Target, a tetratricopeptide repeat domain-containing protein from Candidatus Nitrosotalea okcheonensis: MRLEQEFIKLNENTVELLSNKGSILAEKYGKISEALVCYNNALEINPDYVNALIGKGSCLATFGETKTAILFYNEALKIDPRNVDALIGKG

Starting binder, a nanobody of 117 residues: QVQLQESGGGLVQAGGSLRLSCKASGITVSTKLMTWYRQAPGKERELVALISSDGLTATVDSVKGRFTISRDNVQNTVYLEMNNLKPEDTAVYYCNAFDFDEAEEYWGQGTQVTVSS

The site was a helical surface where the target's hydrophobic Leu17, Leu18 and Ile24 lay around its charged Lys21, with Thr14 and Tyr29 on the flanks. The starting nanobody engaged it through CDR2, CDR3 and the framework. Numbering is sequential along each chain. All structures and binding outcomes were computed rather than measured. Each round made substitutions in the best binder so far, called the reference.

The first round combined L56E + F100Y. In CDR2, Leu56 had rested against target Leu10 and Asn13, while Phe100 in CDR3 had covered target Leu17, Asn20, Lys21 and Ile24. Following these substitutions, the complex showed impaired predicted binding. No reliable pose emerged, although added polarity at either packing position may have been costly.

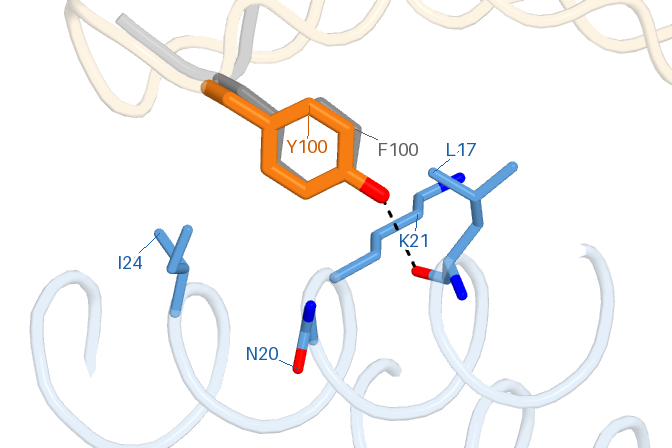
F100Y beside target Leu17, Asn20, Lys21 and Ile24, with the old side chain gray, the new one orange and target residues blue. The close-ups each come from a single predicted structure, whose polar contacts are dashed; the text goes by what most predictions agree on, which may be fewer bonds.

L56N + N96Y altered the same leucine along with Asn96, a CDR3 residue hydrogen-bonded to target Lys21. The predicted advantage went to the reference by a wide margin. The variant could not be placed with confidence; a bulky tyrosine may have crowded the lysine.

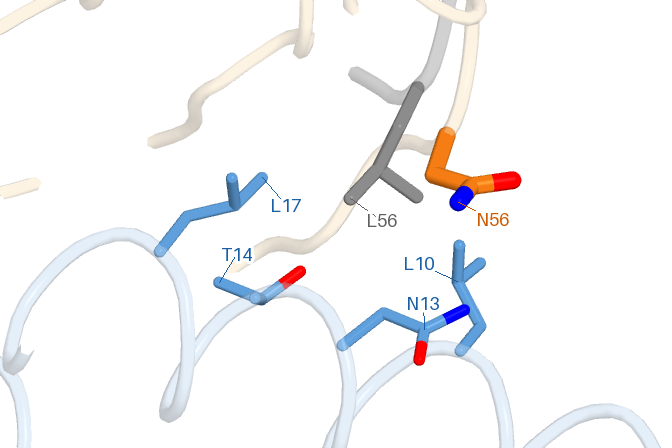
L56N with target Leu10, Asn13, Thr14 and Leu17.

N96D + A103I changed that asparagine and Ala103, which had met target Tyr29 through both packing and a backbone hydrogen bond. Predicted binding was far worse than that of the reference. Aspartate might have been expected to suit target Lys21, but without a dependable pose its effect could not be separated from that of the larger isoleucine.

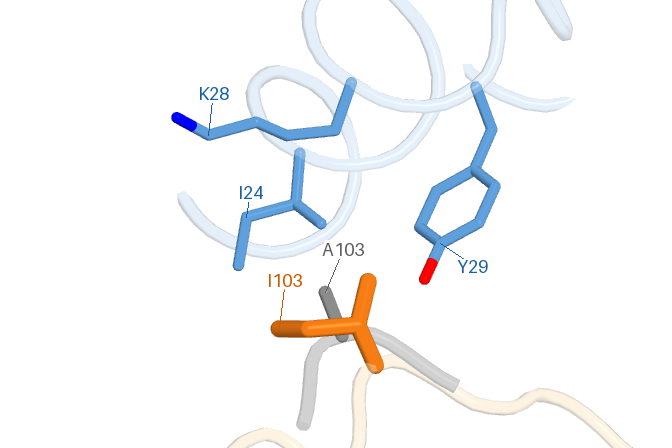
A103I with target Ile24, Lys28 and Tyr29.

S52N + L56R fell within CDR2, where Ser52 had only grazed target Leu17 and Leu56 had contacted target Leu10 and Asn13. Recognition of the target was predicted to deteriorate sharply. The binding mode became uncertain, perhaps because a long, charged arginine was a poor replacement for leucine.

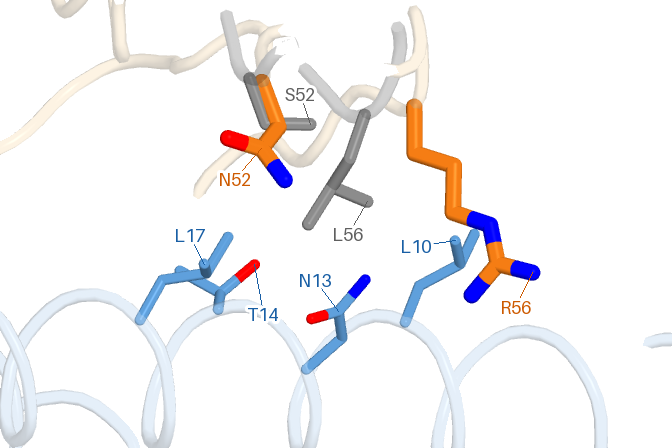
S52N + L56R near target Leu10, Asn13, Thr14 and Leu17.

K32Y + L56E paired the glutamate at position 56 with a change to Lys32, a CDR1 residue lacking steady target contact. The resulting complex showed weaker predicted binding. Its geometry was unresolved, but the resemblance to the first round cast suspicion on the shared glutamate.

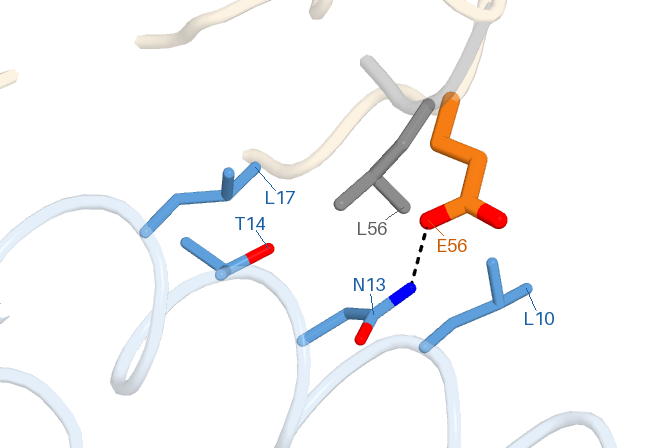
L56E with target Leu10, Asn13, Thr14 and Leu17.

L50F + F98I replaced Leu50 in CDR2, which had lain against target Leu18, and Phe98 in CDR3, which had lain against target Lys21 and Ile24. The computed comparison strongly favored the reference. No trustworthy pose was found. Both residues remained hydrophobic, suggesting that shape mattered as well.

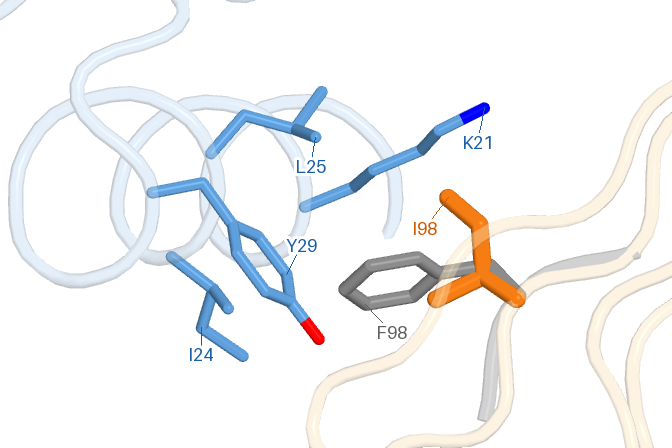
F98I, laid onto the earlier design's pose, with target Lys21, Ile24, Leu25 and Tyr29.

L56N + F100E made the contact with target Leu10 polar and exchanged the ring spanning target Leu17 to Ile24 for an acid. Binding was predicted to be much poorer than that of the reference. The pose was ill-defined; burying a carboxylate against hydrophobic side chains would plausibly have been expensive, even near a lysine.

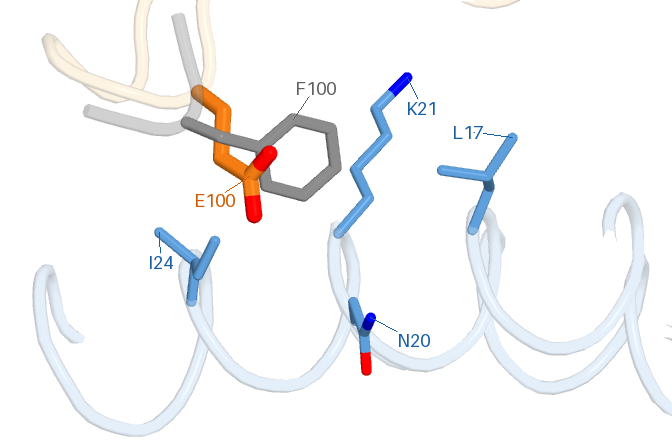
F100E with target Leu17, Asn20, Lys21 and Ile24.

L56F + N96F put aromatic rings in place of the leucine by target Leu10 and the asparagine bonded to target Lys21. Predicted recognition fell steeply. No clear arrangement emerged, but a phenylalanine side chain could not have preserved that hydrogen bond.

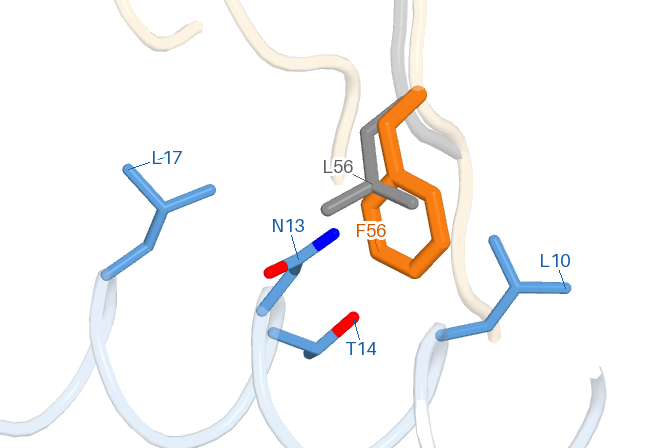
L56F, laid onto the earlier design's pose, with target Leu10, Asn13, Thr14 and Leu17.

S52Y + F98W enlarged the serine near target Leu17 and the phenylalanine on target Lys21 and Ile24. The complex then showed severely impaired predicted binding. Crowding was a possible cause, though the model was too uncertain to locate it.

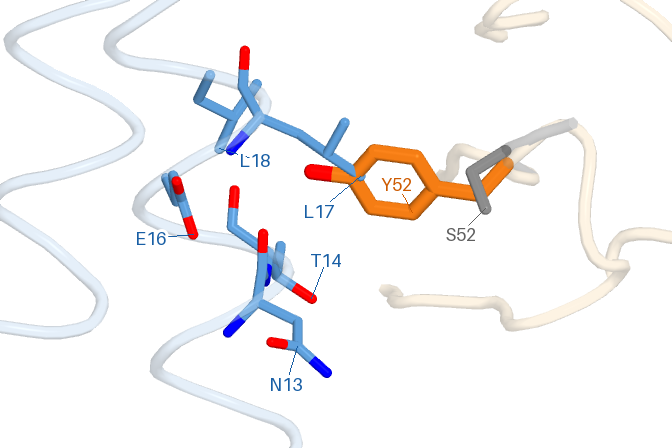
S52Y, laid onto the earlier design's pose, with target Asn13, Thr14, Glu16, Leu17 and Leu18.

T35S + F98L trimmed Thr35 in CDR1, which had brushed target Lys21, and the phenylalanine against that same lysine. The reference held a large predicted advantage, and the variant's placement was unreliable. With isoleucine, tryptophan and leucine all appearing in poorer variants, position 98 seemed to prefer phenylalanine, although it was never changed alone.

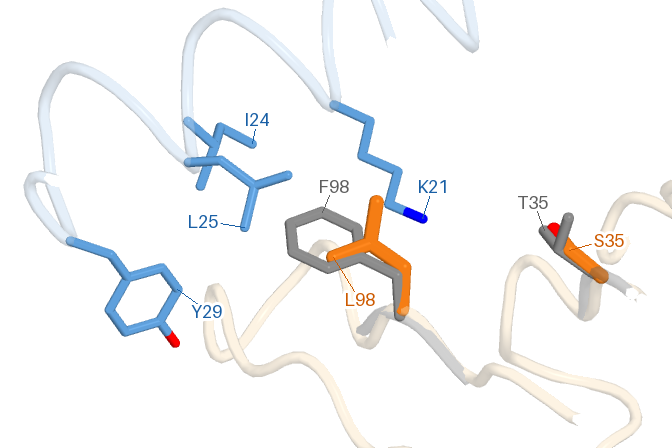
T35S + F98L, laid onto the earlier design's pose, with target Lys21, Ile24, Leu25 and Tyr29.

F100L + A103L introduced leucines at the CDR3 positions facing target Leu17 and Tyr29, respectively. Modelled binding was far below that of the reference. With no settled pose, either the lost ring or the added bulk beside target Tyr29 could have been responsible.

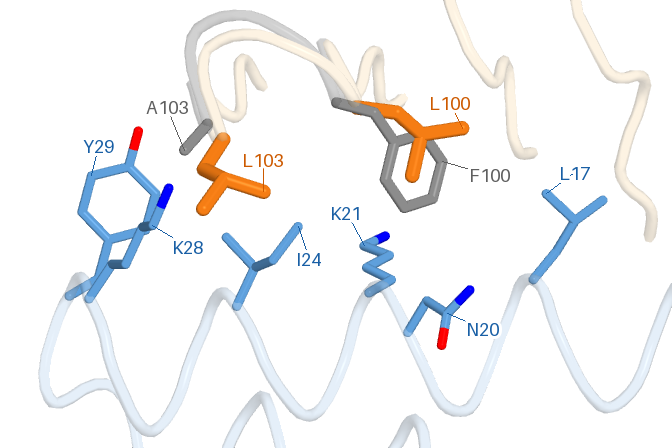
F100L + A103L, laid onto the earlier design's pose, with target Leu17, Asn20, Lys21, Ile24, Lys28 and Tyr29.

L56K + A103M lengthened the residues touching target Leu10 and Tyr29. Recognition was expected to worsen greatly. The variant lacked a credible pose, and methionine may, like isoleucine and leucine, have been too large for position 103.

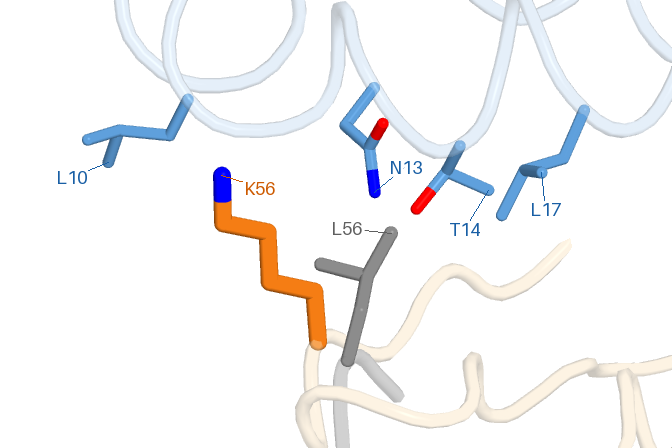
L56K with target Leu10, Asn13, Thr14 and Leu17.

L56I + F100P exchanged the leucine by target Leu10 for its isomer and the phenylalanine over target Leu17 for proline. Afterwards the complex showed much weaker predicted binding. Its structure was doubtful; proline may have distorted CDR3 while supplying less surface.

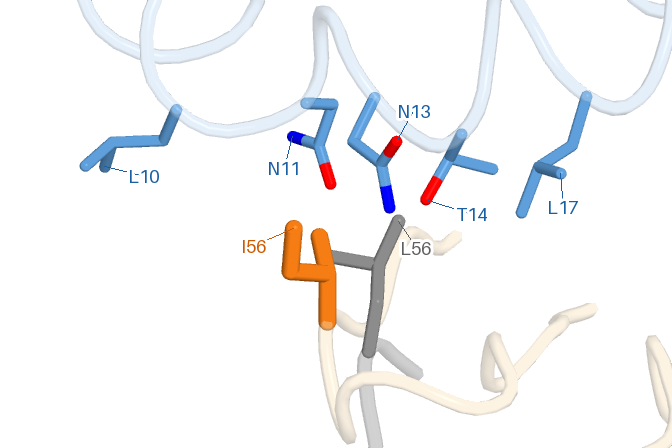
L56I with target Leu10, Asn11, Asn13, Thr14 and Leu17.

A58Y + E105M altered Ala58 in CDR2, which had touched target Thr14, and Glu105 in CDR3, which had formed salt bridges with target Lys21 and Lys31. The prediction heavily favored the reference. No firm pose resulted. Methionine necessarily gave up the charge pairing, and tyrosine may have overfilled the alanine's space.

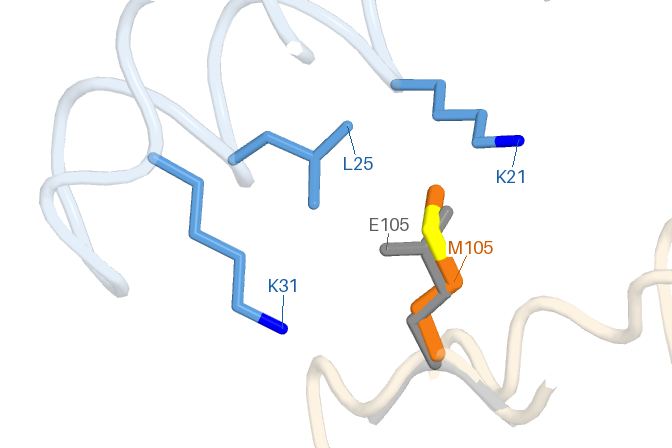
E105M, laid onto the earlier design's pose, with target Lys21, Leu25 and Lys31.

A103S + E104F changed neighboring CDR3 residues whose backbones had hydrogen-bonded to target Tyr29. Predicted binding was far inferior to that of the reference. The pose was indeterminate, and because backbone bonds need not depend on side chains, the original contacts offered no clear explanation.

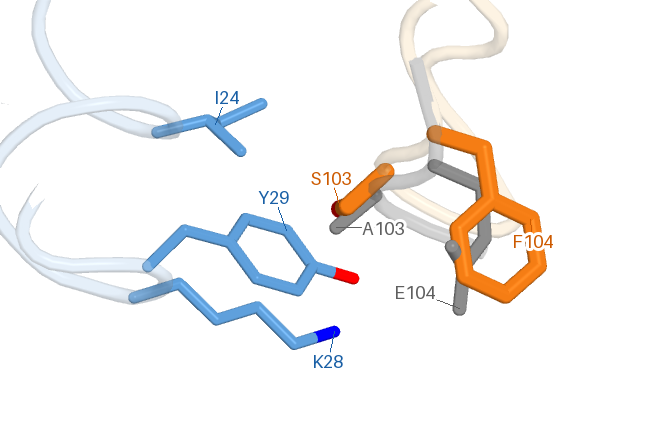
A103S + E104F near target Ile24, Lys28 and Tyr29.

L50P + S53R replaced the leucine on target Leu18 and Ser53, a CDR2 residue without stable target contact. Recognition was predicted to improve, and the variant became the reference. The pose shifted, with Pro50 nestling against target Thr14, Leu18 and Ile45, whereas Arg53 only skimmed target Leu17. The binder's Leu33 now reached target Leu17 and Leu18, and its Leu47 reached target Ile45. The compact proline may have allowed these hydrophobic surfaces to meet.

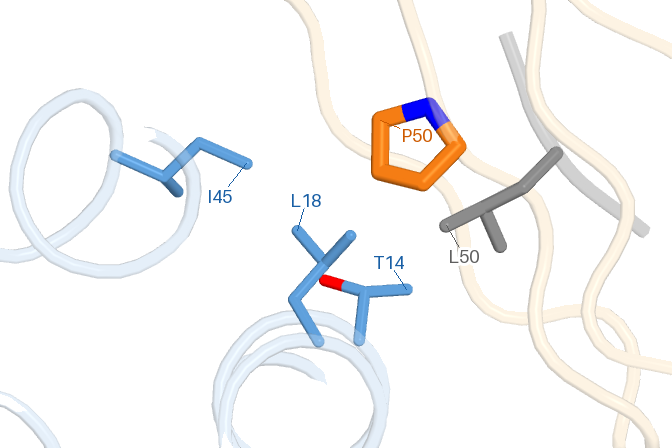
L50P with target Thr14, Leu18 and Ile45.

L56D + E102M followed on this new background, where Leu56 had touched target Asn13 and Glu102 in CDR3 had only glancing contact with target Tyr29. The complex showed improved predicted binding, and both substitutions were kept. Asp56 lay against target Asn13 and Thr14 and hydrogen-bonded to the Thr14 backbone, while the binder's Ser52 gained a bond to the backbone of target Glu12. Met102 remained marginal, so the short carboxylate, well suited to accepting backbone hydrogen bonds near the start of a helix, was the likelier contributor.

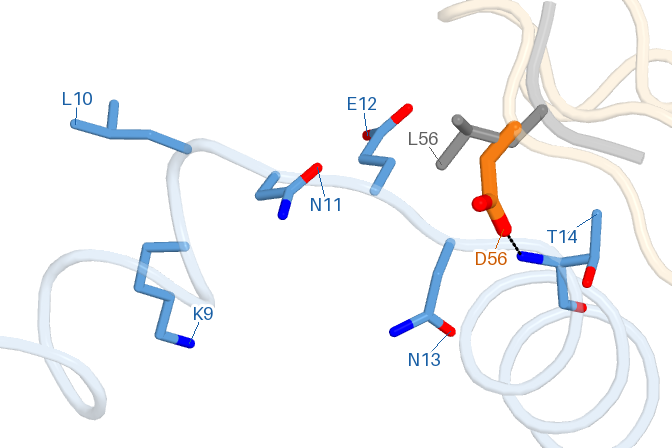
L56D with target Lys9, Leu10, Asn11, Glu12, Asn13 and Thr14.

D54S + F100L removed Asp54, a CDR2 acid close to the like-charged target Glu12, and the ring on target Leu17, Asn20, Lys21 and Ile24. The predicted advantage went to the variant, which became the reference. Ser54 made no lasting contact, and Leu100 retained the phenylalanine's partners except Ile24. Relief of repulsion may have explained the gain. Leucine was evidently acceptable at position 100 here, which pointed to A103L, or the earlier pose, as the difficulty with F100L + A103L.

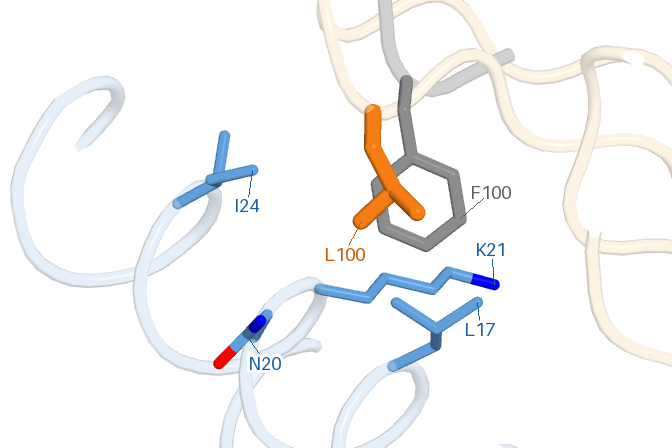
F100L with target Leu17, Asn20, Lys21 and Ile24.

P50L + D56E changed the proline lying against target Thr14 and Ile45 and the aspartate, by now hydrogen-bonded to both the backbone and side chain of target Thr14. Predicted binding was far worse than that of the reference, which was retained. Leu50 touched target Thr14 and Leu18 but not Ile45, and the binder's Leu33 lost target Leu18. Glu56 contacted only target Asn13, without the hydrogen bonds. Since its charge was unchanged, the extra methylene probably misplaced the carboxylate, though the substitutions' effects could not be separated.

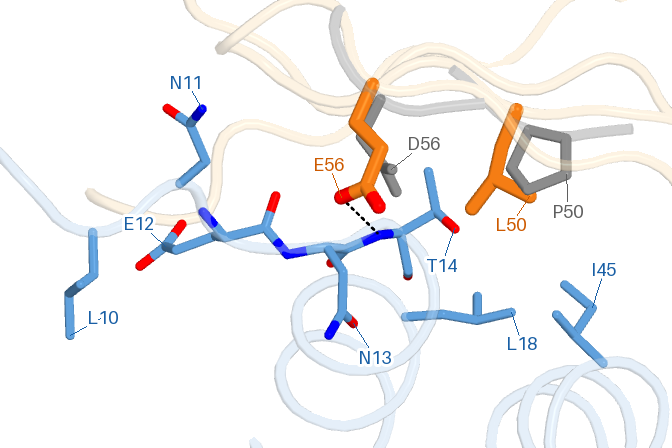
P50L + D56E with target Leu10, Asn11, Glu12, Asn13, Thr14, Leu18 and Ile45.

The best design overall carried L50P + S53R + D54S + L56D + F100L + E102M. It had a confidently modelled interface and was predicted to bind far better than the starting nanobody.

Final binder: QVQLQESGGGLVQAGGSLRLSCKASGITVSTKLMTWYRQAPGKERELVAPISRSGDTATVDSVKGRFTISRDNVQNTVYLEMNNLKPEDTAVYYCNAFDLDMAEEYWGQGTQVTVSS

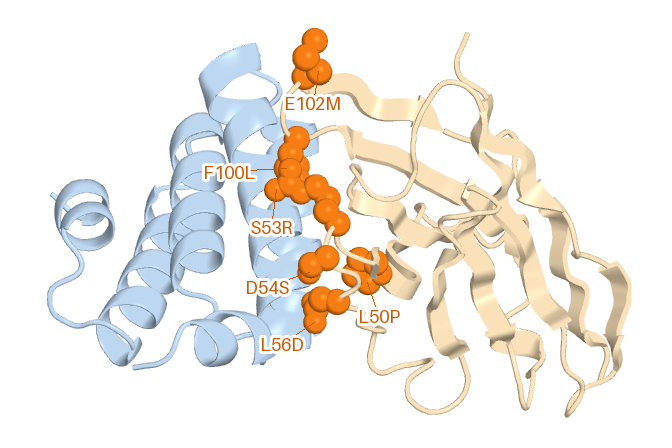
The whole final complex, with the target pale blue, the binder pale orange and side chains differing from the start as orange spheres.

Taken together, the predictions favored a binder that covered the target's Leu17, Leu18 and Ile45 with closely fitting hydrophobic residues, supplied by its Leu33, Leu47, Pro50, Ala58 and Leu100. At target Thr14, they favored the short, hydrogen-bonding Asp56, with a small Ser52 alongside and a neutral residue at position 54 near target Glu12. Target Lys21 was best served by Phe98, which also covered target Ile24, and by a salt bridge from Glu105, while a small Ala103 suited target Tyr29. With the caution that every substitution was tested in a pair, the predictions disfavored bulky residues at binder positions 50, 58, 96 and 103, longer side chains at 56, charge or proline at 100, and replacement of Phe98 or Glu105.